Editing a nanobody against sulfur carrier protein ThiS

The target was the bacterial sulfur carrier protein ThiS: MSAFFERMRVRYGQQEYEFSERMRVRALLEKLNVLPETVVVVRNEEIVTEDDWLDVEDEVELIRVVSGGFVGV

The starting binder was a nanobody, numbered sequentially along its chain: QVQLQESGGGLVQAGGSLRLSCAGSGRTDGIFLSAWFRQAPGKEREFVSSIKVSTGRTVYRDSVKGRFTIARDNAANAVYLQMNSLKPEDTAVYYCAALDRPAGEAYWGQGTQVTVSS

Here is the predicted structure of the unmutated complex.
Amino acid sequence: MSAFFERMRVRYGQQEYEFSERMRVRALLEKLNVLPETVVVVRNEEIVTEDDWLDVEDEVELIRVVSGGFVGV
Amino acid sequence: QVQLQESGGGLVQAGGSLRLSCAGSGRTDGIFLSAWFRQAPGKEREFVSSIKVSTGRTVYRDSVKGRFTIARDNAANAVYLQMNSLKPEDTAVYYCAALDRPAGEAYWGQGTQVTVSS
Repeated sequence: MSAFFERMRVRYGQQEYEFSERMRVRALLEKLNVLPETVVVVRNEEIVTEDDWLDVEDEVELIRVVSGGFVGV
Repeated sequence: QVQLQESGGGLVQAGGSLRLSCAGSGRTDGIFLSAWFRQAPGKEREFVSSIKVSTGRTVYRDSVKGRFTIARDNAANAVYLQMNSLKPEDTAVYYCAALDRPAGEAYWGQGTQVTVSS
């Protein structure tokens, strides 16, 4: 009860999201309709994988994949 | 933009060693994380290791801890992966990655093949 204002903050490009519950990385990507291969997920400055947990108070970035610096899609 | 070029892959017997190199060029001053990923045929890309540019803090997937070592030479904009005690399950194309801030973009090299025979 005492921590219900704690939020996971997620940044993806110019979009920002907040969540009040822990979830796996794969669940976050599903909620945001993001294909796992299109991003690298960074939690508190560390790369994490689809099976890792994201907790409230985590700072999460979804870093968009740009192939070799030549992909202009 | 950032260009990455991997090298050092090849064919090696189980128990052997390889050292992968990743040369970075272009606008590298925004890179905050360097990493290695790998992908075997018919499988999803998987994380191998990362190093934080500012602190040198390293992270490894569990299956490679104690066998692989990531290092970064900041002056050369180069990243290395020393792979020891190689196993057939380590066979994959290895990709280096650079994560840029503030652009929020990840750059990849073209990959280098590592094949470990029993």

Every structure and binding effect described here was computed rather than measured.

The first mutant was R57L/G104T. The binder's R57, in CDR2, formed a salt bridge with target E46, and G104, in CDR3, shared a backbone hydrogen bond with target R64. Given these edits, the binder was predicted to bind worse. L57 only grazed E46, and T104 rested on target E61 without the backbone bond. Either lost polar contact could have been responsible. The starting design remained the template, the best design so far and the base for further edits.

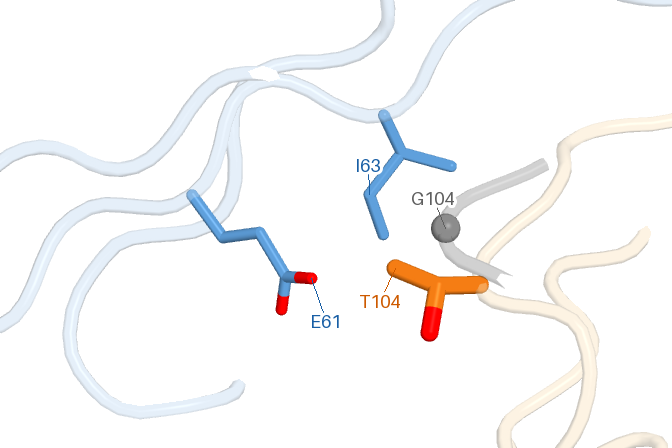
G104T is shown near target E61 and I63, with the old side chain gray, the new one orange and target residues blue. The close-ups each come from a single predicted structure, whose polar contacts are dashed; the text goes by what most predictions agree on, which may be fewer bonds.

Next came L33T/R101K. L33, in CDR1, lay against target V42 and I47, while R101, in CDR3, made salt bridges with target E45 and E61. With the pair in place, predicted binding fell. T33 kept only I47, K101 scarcely reached the glutamates, and the binder's F37 and V59 came away from target I47 and E46. Both new side chains may have been too short.

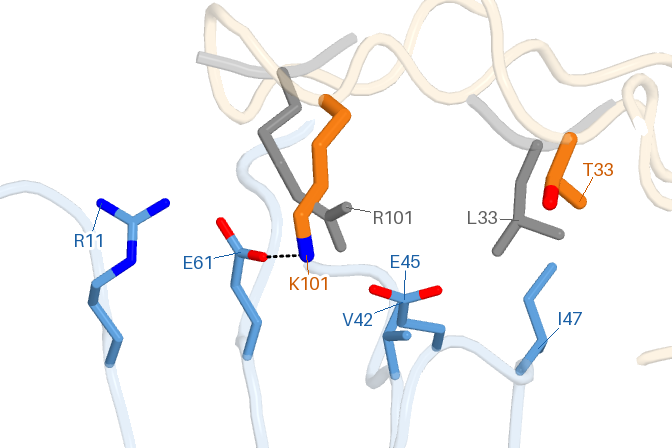
L33T and R101K are shown among target V42, E45, I47 and E61.

L33R changed only the leucine that touched target V42 and I47. The short version: likely much worse binding. R33 kept I47 and hydrogen-bonded to the backbone of target E45, but gave up V42, and the binder's V59 lost target E46. A charged group was probably a poor match for this hydrophobic patch.

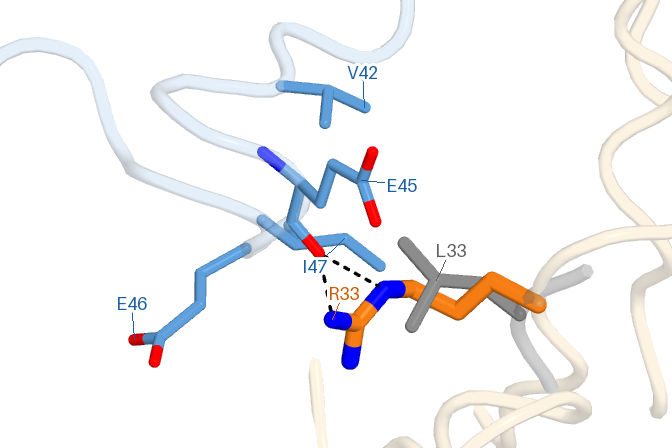
L33R is shown with target V42, E45, E46 and I47.

L33P/G104V replaced that same leucine and the glycine bonded to the backbone of target R64. Given both edits, the binder was expected to bind far worse. It could not be placed reliably on the target, so there were no new contacts to read. Proline restricts the backbone, and valine cannot adopt many shapes open to glycine, so either might have distorted its loop.

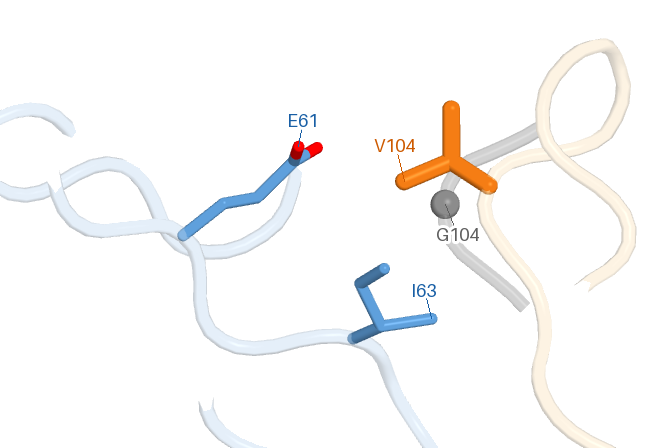
G104V is shown beside target E61 and I63.

K52A/V59R changed CDR2, where K52 leaned on target E45 and V59 on target E46. With these in place, predicted binding rose, and the mutant became the template. A52 hardly met E45. R59, although near the like charge of target R43, added a salt bridge with E46 and a hydrogen bond to the backbone of target I47. Those bonds may have helped, but so may trimming the lysine.

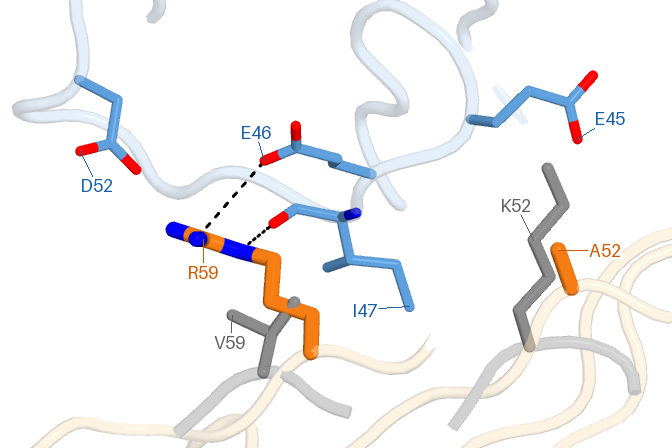
K52A and V59R are shown with target E45, E46, I47 and D52.

Then came L33F/R59H. In the new template, L33 touched target V42, E45 and I47, and R59 held target E46 and the I47 backbone. In short, binding was likely worse. F33 lost V42, and H59 still touched E46 but without a salt bridge. New hydrogen bonds formed at E45, yet the binder's F32 left V42, and its F37 and L99 left target V40. Perhaps the bulkier ring at position 33 pushed the hydrophobic surfaces apart.

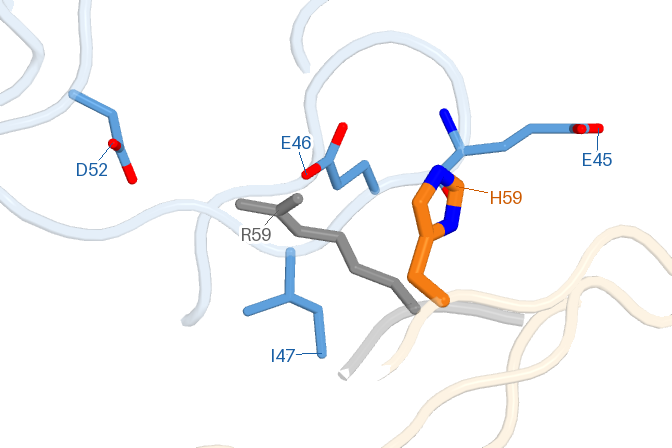
R59H is shown near target E45, E46, I47 and D52.

L33I/L99G edited two leucines: L33, on target V42, E45 and I47, and CDR3's L99, on target V40, I47 and I63. Given this pair, the binder was predicted to bind about as well, and the template stayed. I33 held V42 and I47, while G99 merely brushed I63. Several other contacts went, but the binder's S50 and T55 gained hydrogen bonds and A106 settled on I63, which may have offset the losses.

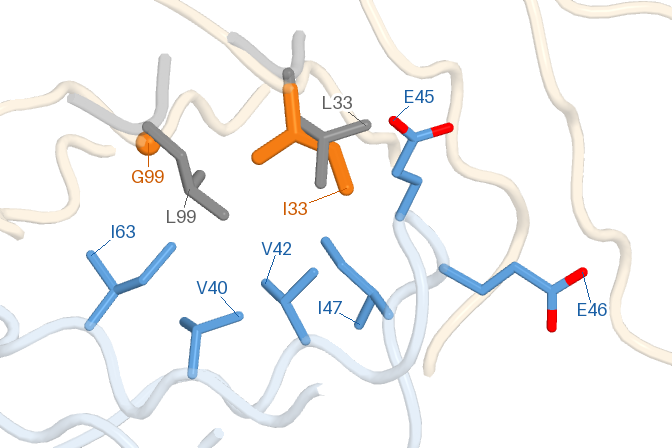
L33I and L99G are shown among target V40, V42, I47 and I63.

A103E put an acid at a CDR3 position with no lasting target contact. With it in place, computed binding fell. E103 only skimmed target R64, forming no salt bridge. The binder's A106 gained target V65, while W108 lost target F70. The charge may have been brought near the interface without a good partner.

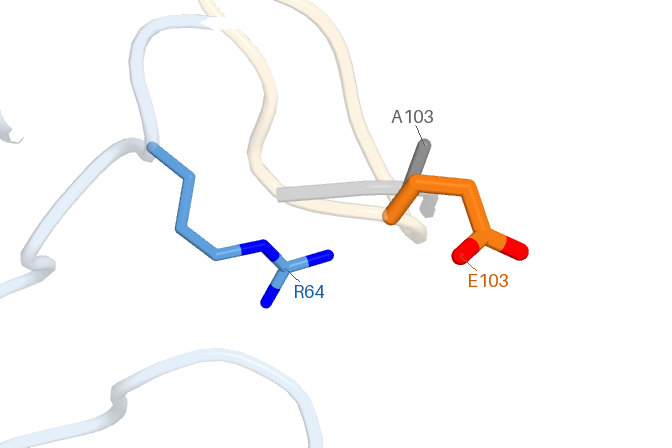
A103E is shown beside target R64.

T28S removed a methyl group from a CDR1 residue that made no regular contact with the target. The short version: likely no real change, and the edit was not kept. The serine made no contact either, so the position probably lay too far away for so mild a change to matter.

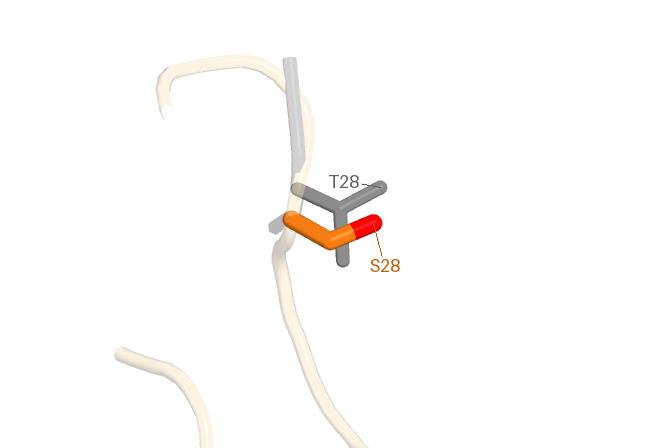
T28S is shown, with no target residue near enough to draw.

L33P/R59N replaced the leucine on target V42, E45 and I47 and the arginine paired with target E46. Given these edits, the binder was predicted to bind much worse. No dependable bound arrangement emerged. Both mutants carrying P33 had ended this way, which cast suspicion on the proline, although it was never tried alone.

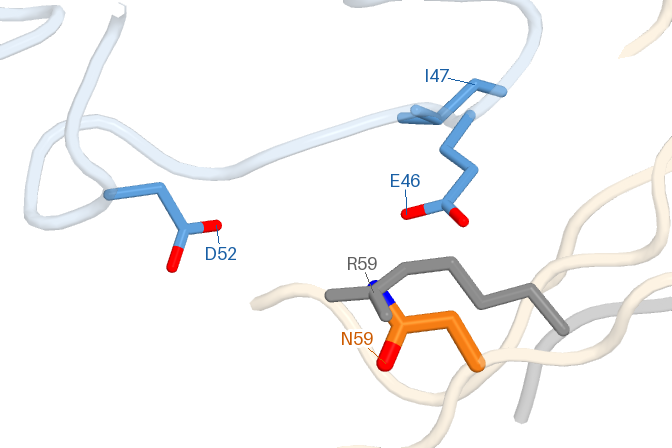
R59N is shown with target E46, I47 and D52.

R101Y/E105Y exchanged two CDR3 charges for tyrosines. R101 had bridged to target E45 and E61, while E105 had bridged to target R64 and touched V66. With both in place, predicted binding fell steeply. Y101 lay on E61 and Y105 on V66, but the salt bridges were gone, and the binder's L99 lost target V40. A neutral ring was plausibly a poor substitute for arginine between two acids, though the edits could not be judged separately.

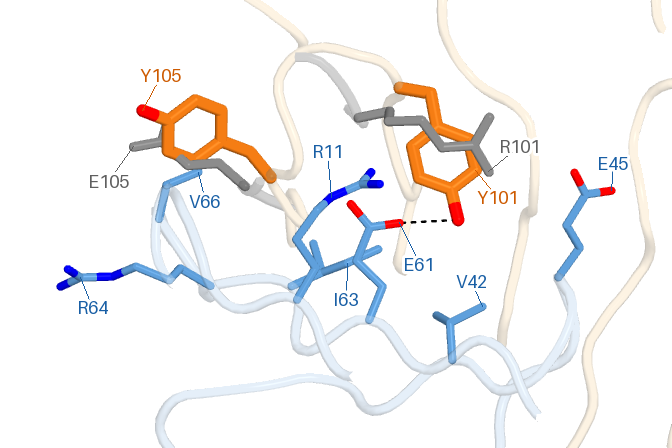
R101Y and E105Y are shown among target E45, E61, R64 and V66.

Y107M changed a CDR3 tyrosine that had no persistent target contact in this template. In brief, binding was likely about the same, and the template stood. M107 did reach target V66, but that small hydrophobic contact apparently added little.

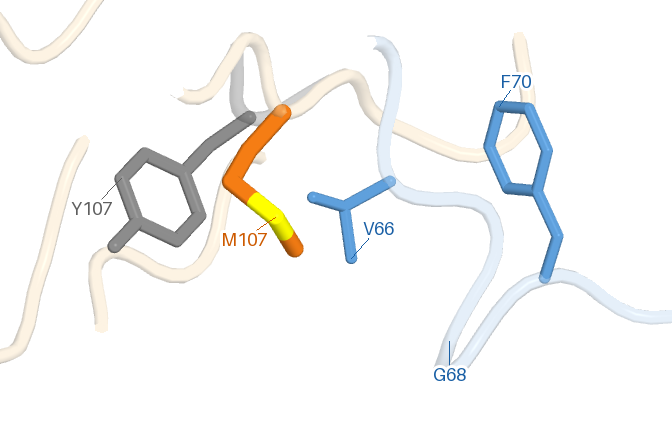
Y107M is shown near target V66, G68 and F70.

S34D/R59V changed a CDR1 serine with no stable target contact and restored valine where R59 had bonded to target E46 and I47. Given this pair, the binder was predicted to bind better, and the mutant became the template. D34 made no stable target contact either, V59 simply rested on E46, and the binder's W108 lost target F70. The contacts did not explain the gain. D34 might have acted within the binder, and R59's bonds were evidently dispensable in this setting.

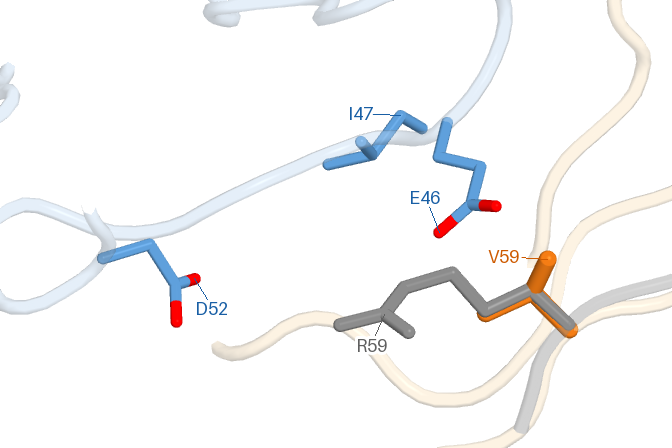
R59V is shown with target E46, I47 and D52.

E105R reversed the charge of the CDR3 residue that paired with target R64 and touched V66. With it in place, modelled binding rose, and this edit too entered the template. R105 lay along R64 and V66, and the binder's G104 gained a further hydrogen bond from its backbone to R64, although R57 and L99 lost some packing. Charge alone would have argued against this edit. The long side chain and a better-seated backbone seemingly outweighed the lost salt bridge.

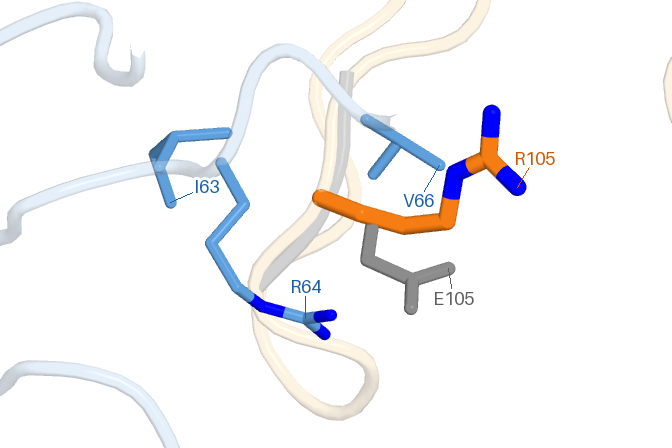
E105R is shown beside target I63, R64 and V66.

F32Y added a hydroxyl to a CDR1 ring nestled against target V42, E45, E61 and I63. The short version: likely worse binding. Y32 hydrogen-bonded to E61 but lost I63, while the binder's L99 regained target I47. Accommodating the hydroxyl probably drew the ring off part of its hydrophobic seat.

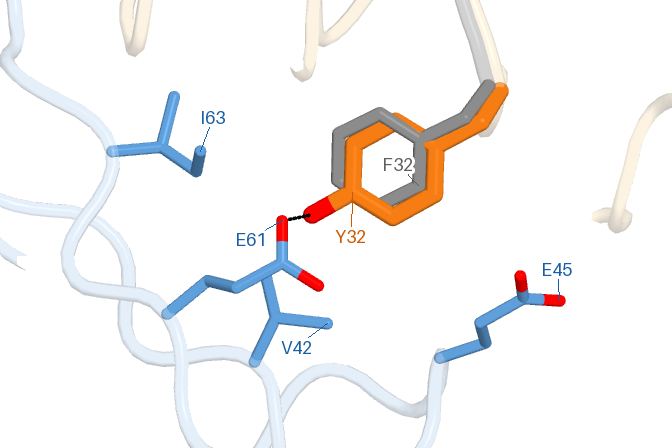
F32Y is shown among target V42, E45, E61 and I63.

L99Y/A103Y placed two large rings in CDR3, where L99 touched target I63 and the backbone of A103 now hydrogen-bonded to target R64. Given these edits, the binder was expected to bind far worse. Its position on the target was too uncertain to interpret. Crowding by either ring was one possible cause.

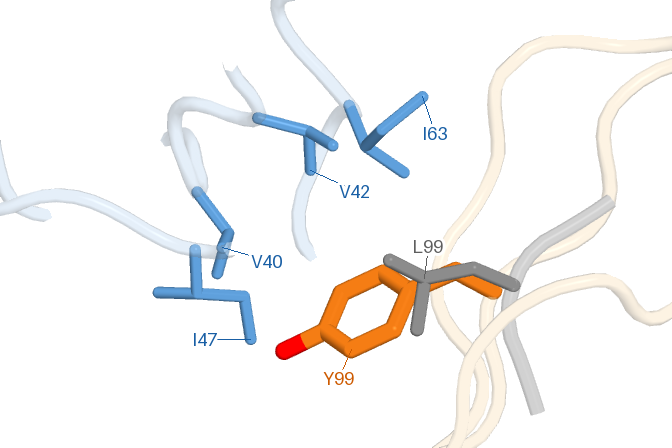
L99Y is shown with target V40, V42, I47 and I63.

D100G removed a CDR3 side chain from a residue that only glanced off target I63. With it in place, predicted binding dropped sharply. G100 had no consistent target contact, and the interface shifted around it. The binder's F32 lost target E61, F37 lost target V40, and A103 lost its bond to target R64, despite gains at target I47 and V66. The aspartate had probably helped hold the loop in a shape that flexible glycine could not maintain.

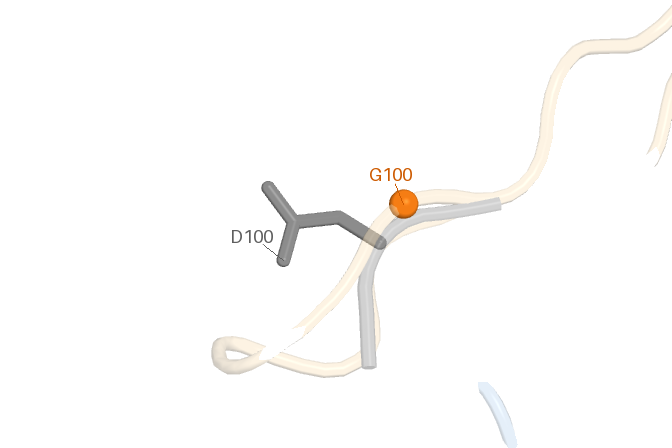
D100G is shown, with no target residue within drawing distance.

L99I swapped the leucine on target I63 for its isomer. In short, binding was likely far worse. I99 kept I63 and added target V40, but the binder's A103 and G104 each lost a backbone hydrogen bond with target R64, and F32 lost target E61. Glycine had been tolerated here alongside L33I in an earlier template, so the trouble was perhaps less about packing than about a branch next to the backbone displacing the loop.

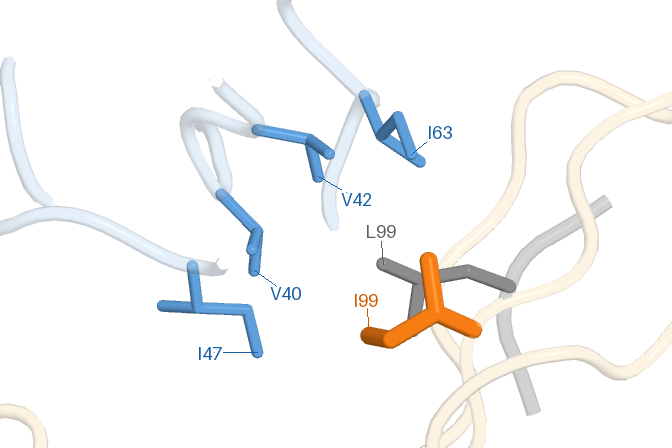
L99I is shown among target V40, V42, I47 and I63.

The best design overall carried S34D/K52A/E105R and was predicted to bind far better than the start, with a confidently modelled interface. Its sequence was: QVQLQESGGGLVQAGGSLRLSCAGSGRTDGIFLDAWFRQAPGKEREFVSSIAVSTGRTVYRDSVKGRFTIARDNAANAVYLQMNSLKPEDTAVYYCAALDRPAGRAYWGQGTQVTVSS

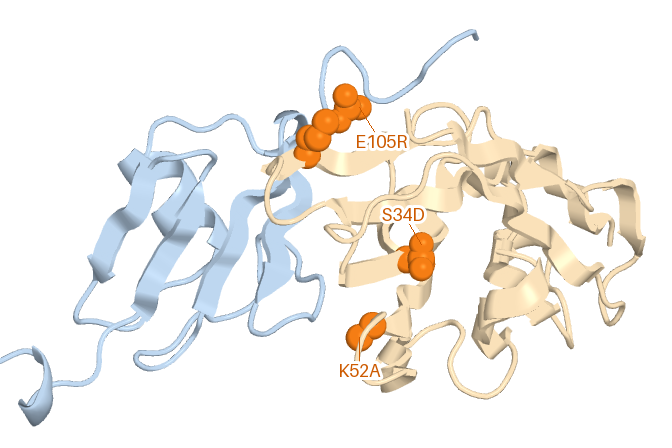
The whole final complex is shown with the target pale blue, the binder pale orange and the side chains that differ from the start as orange spheres.

So what did ThiS want from a binder? The predictions favored hydrophobic cover for target V40, V42, I47 and I63, supplied by the binder's F32, L33 and L99 and by framework F37 and F47. Phenylalanine did better than tyrosine at position 32, and leucine much better than isoleucine at 99. Position 33 suited a medium aliphatic side chain, leucine or possibly isoleucine. The binder's framework Y95, W108 and Q110, never edited, extended the interface to target F70, V65 and V73.

Around that core, the favored designs kept the binder's R57 against target E46 and R101 between target E45 and E61, although both were only ever replaced alongside other edits. At target R64, the predictions favored backbone hydrogen bonds from the binder's small A103, G104 and A106, with arginine rather than glutamate at 105, and D100 apparently supporting the loop. The binder's D34 and A52 were worth keeping, though neither was tested alone.

The predictions argued against arginine, and probably proline, at binder position 33, an acid at 103, glycine at 100, and added bulk or branching that might unsettle CDR3. A new contact was no guarantee of better predicted binding, especially when it cost the backbone bonds to target R64.